We begin with a 93-residue minibinder set against a HIT domain-containing protein from Piscirickettsiaceae, of which our sequence may be a single domain.

Here is the target: MDTIITDHTPKNLEEKFENRFLYQTGDYSLMCEETKIPWLQIIPNRALDEAYVATLYGEIYRLAEYLKEKGLGPHYNVAKIGNKLPYYHIHLVFRKTDDEVWPEPIWGKDLQPDLTQTNQFHSLLSGFYS

And here is the starting design: NEVKKELNRIVSSAYKSVSEPMLDGDAEAVYKELKKVLKQLKELKKQYAEAKKAGDDELARAYKNAILNLEVFIETAKEYLKEDGDFDFDFDQ

Co-folded model of the target and the binder:
Amino acid sequence: MDTIITDHTPKNLEEKFENRFLYQTGDYSLMCEETKIPWLQIIPNRALDEAYVATLYGEIYRLAEYLKEKGLGPHYNVAKIGNKLPYYHIHLVFRKTDDEVWPEPIWGKDLQPDLTQTNQFHSLLSGFYS
Amino acid sequence: NEVKKELNRIVSSAYKSVSEPMLDGDAEAVYKELKKVLKQLKELKKQYAEAKKAGDDELARAYKNAILNLEVFIETAKEYLKEDGDFDFDFDQ
């Protein structure tokens, strides 16, 4: 049921997901929500198969461990949900035992906004893609 | 591919040089660094055009990716400068 978005122009992605574009590789785009809980989305750019999914999840693991080392977390959730948006995306969410909704999952919660999150992610990601 | 790796380094360096003063609230430093990034973007666009003219599709895609990542980041930095107040910065240099 989930549609793969193949038009990865940043403005189209921001419109469809109503969040902020961070970075793009040849395989996916990385986006974030502007919430205090650090919350990323990984958007594949072509039809999925087993090998491609393995590659994406390997990348997500490396990204999650990198950001954890930079001070996010120490817990994180990785989930493909897609119950509301019709577009395929994978969530990467960083959690602390004292965050605003611990121990519950963030789905369906009204999370506090943080308009600086896009800039913080840009700074943190400067070492990952180089 | 060494060119792809170098382009990733260029984008990451631009992110760092602008984001650090942005997080510090130093709008003049943000403006100064952003002007450097804008000049680099123009150079990348020239190299993209050369790669396309040469028919080097792989190289052209690498430049296109780097350009795209920088352009979105530049817009984020411009939004920051607009929100920070009354300074009228000139980006055309």

The binder sits on the target with two helices. From helix 1, Asn8, Ser12 and Tyr15 hydrogen-bond to the target's backbone, while Ser19 and Met22 rest against a target helix. From helix 3, Asn65 and Asn69 hydrogen-bond to the backbone of target Gln24, in a strand. Leu68 and Val72 cover the target's Pro10 and Phe21, Phe73 and Thr76 meet its His122, and Glu79 forms a salt bridge with its Arg20.

All the structures and binding effects we discuss are computed, and none has been tested by experiment. Each round edits the binder and is compared with the best design so far, the reference.

The first round makes Leu68→Arg in helix 3, and predicted affinity stays about level. Leucine lies against the target's Pro10, Phe21 and Gln24. Arginine keeps Pro10, gives up Phe21 and hydrogen-bonds to Gln24. Elsewhere, binder Val11 settles against target Tyr23, but Asn65 loses its hydrogen bond and Thr76 leaves target His122. Gains and losses may cancel, and we keep the starting design.

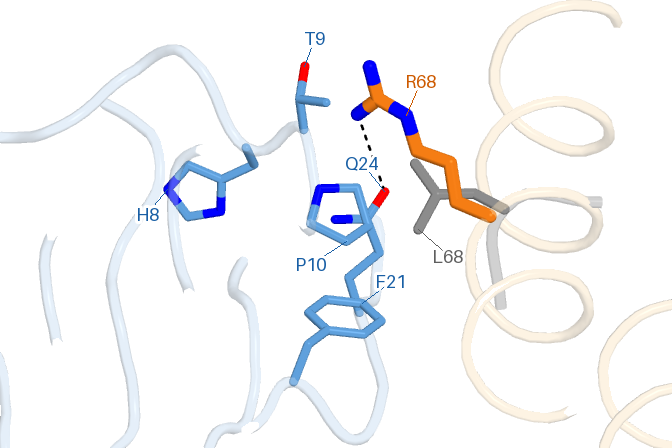
Leu68→Arg near target Pro10, Phe21 and Gln24, with the old side chain gray, the new one orange and the target's residues blue. In every panel, a dashed line is a polar contact in that particular model; the discussion ignores those that don't recur across predictions.

Next is Ser12→Asn in helix 1, which is computed to be unfavorable. Serine nestles against target Ser126 and hydrogen-bonds to its backbone. So close an approach may leave little room for an amide, though the variant cannot be placed reliably enough to check.

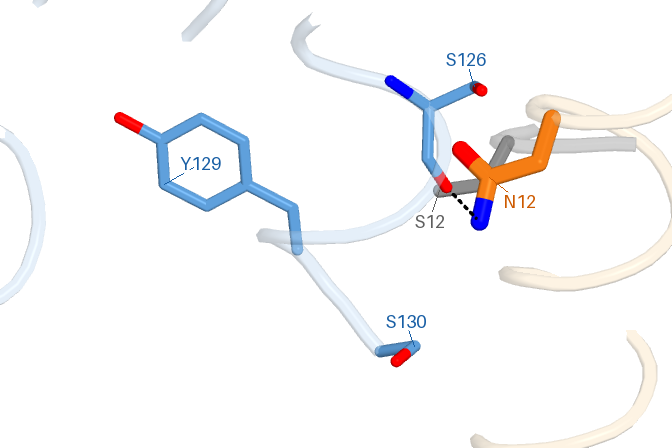
Ser12→Asn beside target Ser126, Tyr129 and Ser130.

Further along that helix, Met22→Glu is predicted to destabilize the complex. Methionine lays a flexible, nonpolar chain against target Asn119, and a carboxylate would be costlier to strip of water. That is an inference, since the variant's position is uncertain.

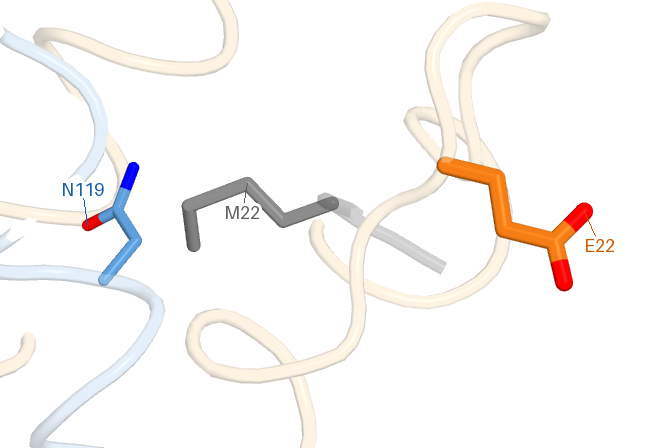
Met22→Glu by target Asn119, with the variant laid onto the earlier design's pose.

With Lys16→Asn, also in helix 1, predicted affinity falls. Lysine only grazes target Ser126, and we have no dependable arrangement for the variant, so contacts tell us little. Asparagine's weaker preference for helices could contribute.

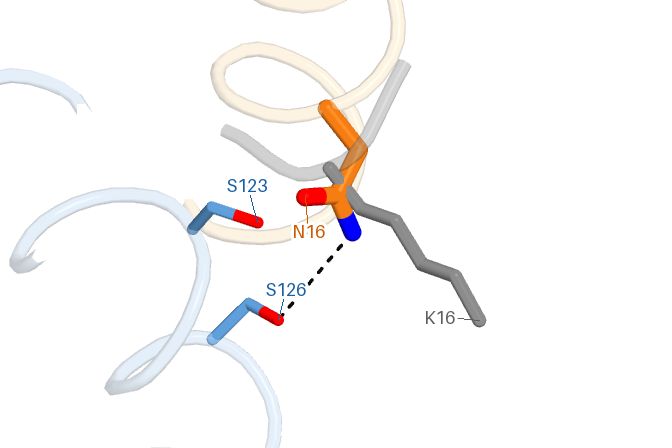
Lys16→Asn near target Ser123 and Ser126.

Now we take Asn8→Phe, early in helix 1. This is computed to be unfavorable. Asparagine hydrogen-bonds to the backbone of target Tyr129, which a phenyl ring cannot do, and the ring is bulkier too. Where the variant sits remains unresolved.

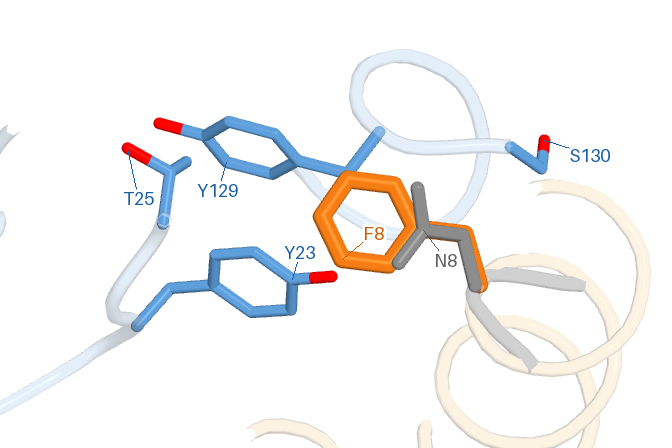
Asn8→Phe near target Tyr23, Tyr129 and Ser130, with the variant overlaid on the earlier design's pose.

One turn along, Val11→Thr lowers predicted affinity. Valine just brushes target Tyr23, and threonine keeps its shape while exchanging a methyl for a hydroxyl. Perhaps this spot prefers a nonpolar group, but a faint contact and an uncertain model are thin evidence.

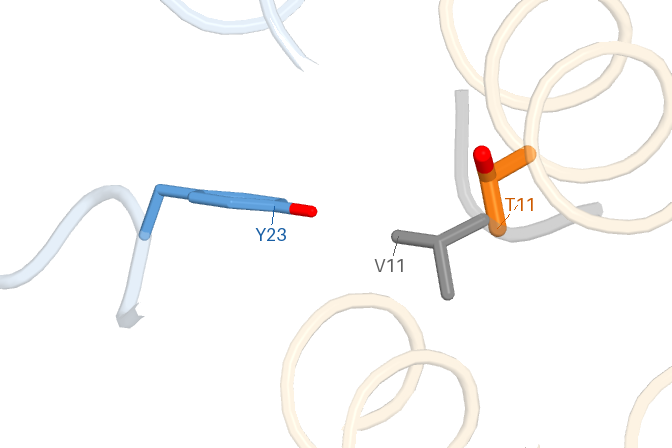
Val11→Thr next to target Tyr23.

We return to position 22 with Met22→Asn, and the edit is predicted to destabilize the complex. Again, no trustworthy placement emerges. Asparagine is neutral, so charge alone cannot explain both results here. More likely, both polar replacements lack methionine's nonpolar reach toward target Asn119.

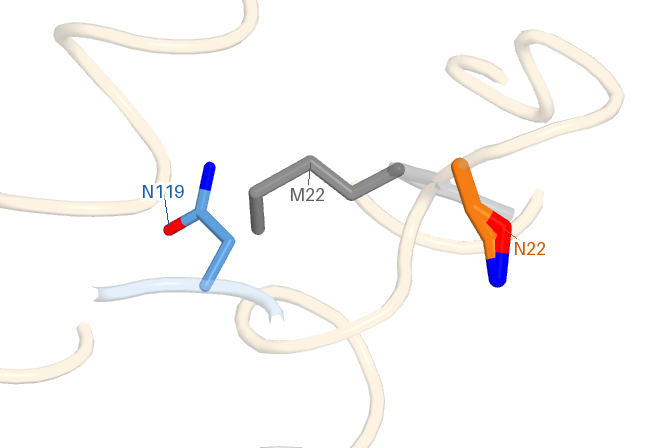
Met22→Asn by target Asn119, shown on the earlier design's pose.

For Asn8→Tyr, predicted affinity falls. Tyrosine can hydrogen-bond, but its hydroxyl sits at the far end of a ring, poorly placed to copy asparagine's bond to target Tyr129. The binding geometry is unsettled, though taken with phenylalanine, the result suggests that rigid aromatic bulk fits badly here.

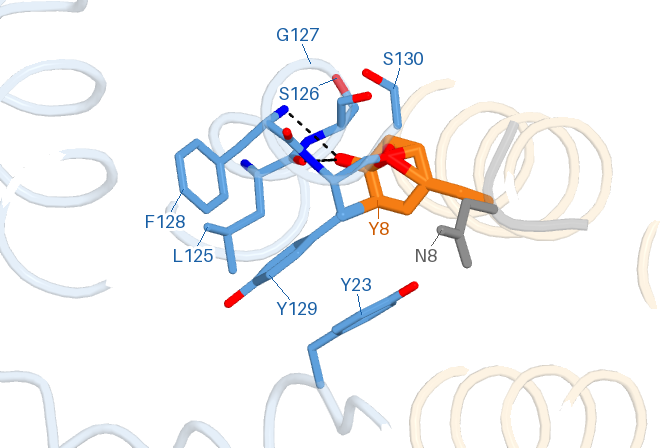
Asn8→Tyr beside target Tyr23 and the stretch from Leu125 to Ser130.

Over on helix 3, Phe73→Val is computed to be unfavorable. Phenylalanine offers a broad aromatic surface to target His122. Valine is also hydrophobic but probably too short to cover that ring, although we lack a reliable structure to show it.

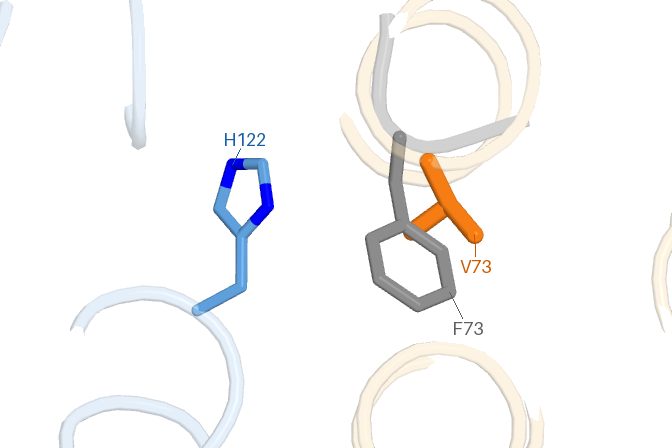
Phe73→Val opposite target His122.

Arg9→Thr, in helix 1, leaves predicted affinity essentially unchanged. Arginine makes only glancing contact with target Ser130, so there may be little to lose. The variant's placement is doubtful, however, and the starting design remains the reference.

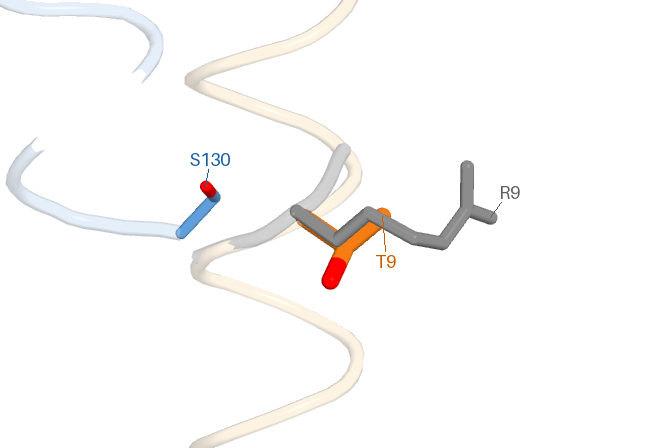
Arg9→Thr near target Ser130.

We revisit helix 3 with Leu68→Asn, which is predicted to stabilize the complex greatly. Asparagine keeps leucine's contact with target Pro10, releases Phe21 and hydrogen-bonds to Gln24. Binder Val11 now lies against target Tyr23, and Asn65 trades its backbone hydrogen bond for packing against Gln24.

Arginine also bonded to Gln24, so that bond alone cannot be the explanation. With asparagine, though, Thr76 stays on target His122 and Asn65 keeps a contact with Gln24. A compact amide may supply the bond while letting its neighbors sit well. This design becomes the reference.

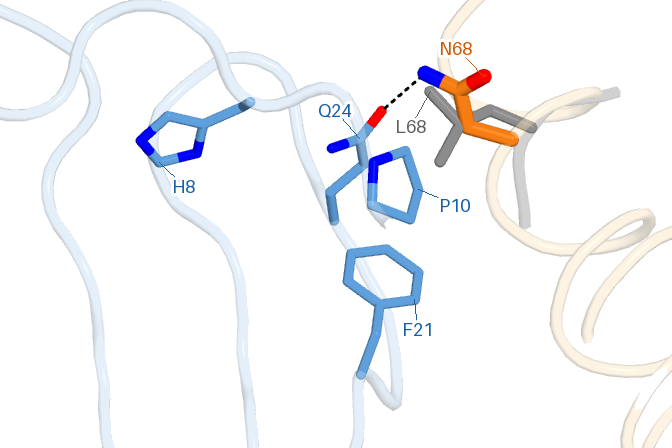
Leu68→Asn among target His8, Pro10, Phe21 and Gln24.

On that background we make Val72→Ser, one turn further along, and predicted affinity rises. Serine touches the target's Pro10 and Phe21, just as valine does, so the contacts do not explain the gain. A smaller side chain might let the helix settle more comfortably. The reference now carries both Asn68 and Ser72.

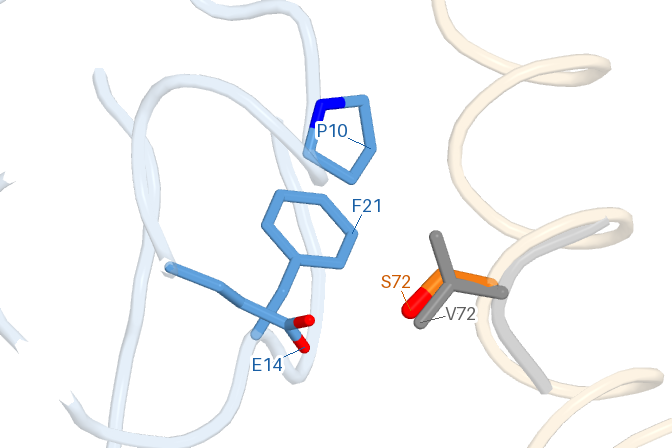
Val72→Ser facing target Pro10, Glu14 and Phe21.

Tyr15→Met, in the middle of helix 1, is predicted to destabilize the complex. Tyrosine lies against the target's Tyr23 and His122 and hydrogen-bonds to the backbone of its Leu22. Methionine keeps Tyr23 and finds Leu125 and Ser126, but loses His122 and the hydrogen bond, while binder Ser72 slips off target Pro10. Nonpolar packing apparently cannot replace a ring that also anchors a hydroxyl to the strand.

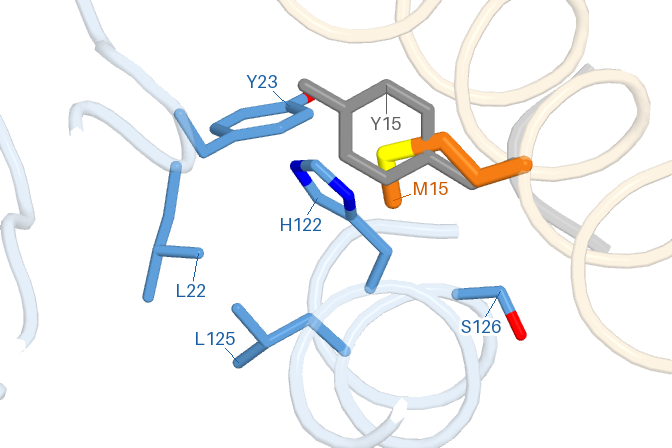
Tyr15→Met among target Leu22, Tyr23, His122, Leu125 and Ser126.

With Asn65→Ala in helix 3, predicted affinity falls steeply. Alanine still touches target Gln24 and adds Thr25, and the binder's Arg61 and Asn8 gain hydrogen bonds to the backbone of target Gly26 and Tyr129, respectively. But binder Ser12 loses its packing on target Ser126 and Ser130, along with its bond to the Ser130 backbone. The local contacts do not account for so large a drop. Asn65 may help set how the whole binder sits, with the cost appearing on the other helix.

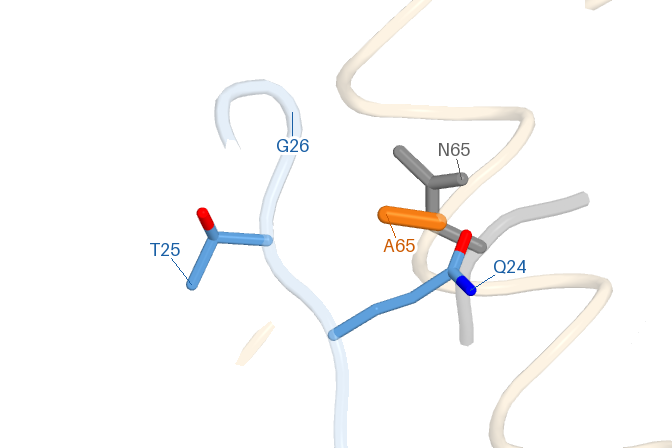
Asn65→Ala alongside target Gln24, Thr25 and Gly26.

Thr76→Ser, later in helix 3, is computed to be roughly neutral. In the reference, threonine hydrogen-bonds to target Arg20 and touches His122. Serine preserves the bond and drops the His122 contact, suggesting that the methyl group adds little here. Thr76 stays.

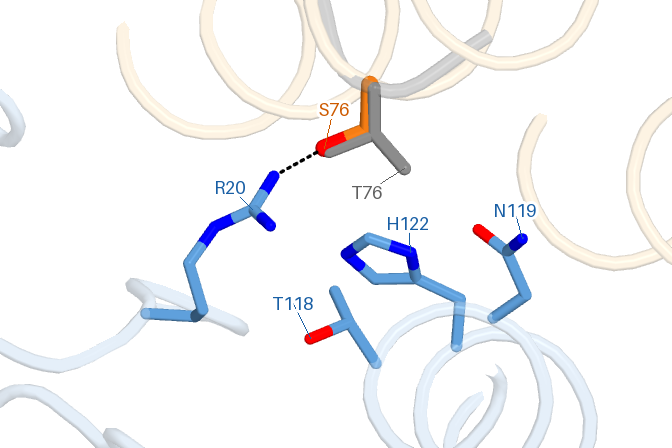
Thr76→Ser near target Arg20 and His122.

Back on helix 1, Asn8→Lys makes little difference to predicted affinity. In the current reference, asparagine hydrogen-bonds to target Tyr23. Lysine instead lies against Tyr129, and binder Ser12 loses its bond to the backbone of target Ser130. A flexible chain may adapt where the aromatic rings could not, although those were tried on the starting design. We keep Asn8.

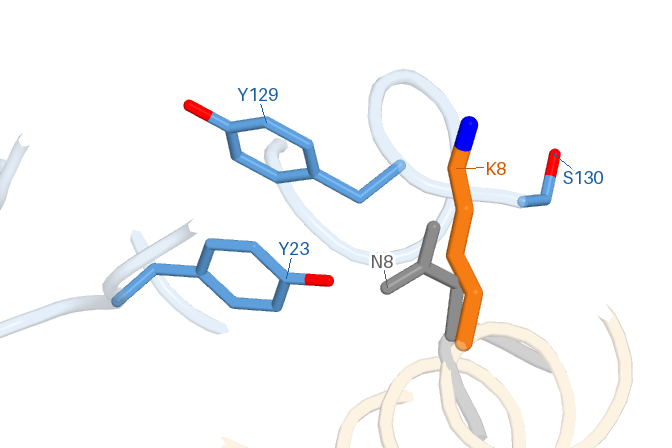
Asn8→Lys near target Tyr23, Tyr129 and Ser130.

The best design overall therefore carries Leu68→Asn and Val72→Ser. Its predicted affinity is far above that of the starting design, and its interface is modeled with confidence.

Here is its sequence: NEVKKELNRIVSSAYKSVSEPMLDGDAEAVYKELKKVLKQLKELKKQYAEAKKAGDDELARAYKNAINNLESFIETAKEYLKEDGDFDFDFDQ

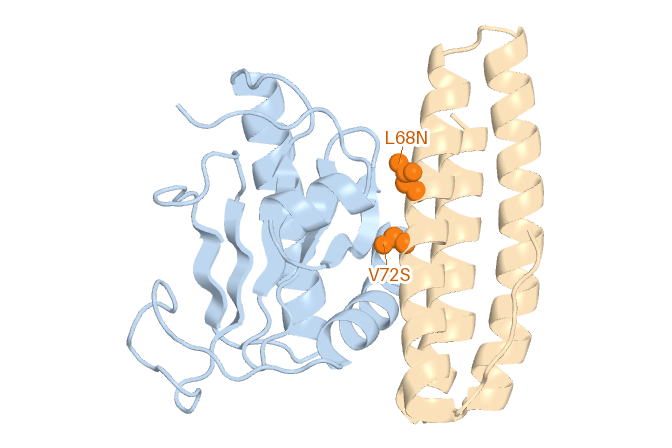
The whole final complex, with the target pale blue, the binder pale orange and the changed side chains, Asn68 and Ser72, as orange spheres.

So what does this target want from a binder? Along helix 3, the predictions favor compact polar side chains facing the target's Pro10, Phe21 and Gln24: asparagine at 68, serine at 72 and the original asparagine at 65. Around target His122 they favor aromatic rings, namely Phe73 and Tyr15, whose hydroxyl can also reach the target's strand. Either threonine or serine at 76 can bond to target Arg20. Asn69 and Glu79 keep their polar contacts with target Gln24 and Arg20, but neither is tested by an edit.

Along helix 1, the predictions favor a small serine at 12, nonpolar valine at 11 and methionine at 22, and lysine over asparagine at 16. Position 8 accepts asparagine or lysine. These preferences are more tentative, because many of those variants cannot be placed with confidence.

The computed results argue against aromatic bulk at 8, a larger amide at 12, polar replacements at 11 and 22, and giving up the rings at 15 and 73. Above all, they favor keeping the amide at 65, where trimming to alanine brings new contacts and yet a large loss in predicted affinity.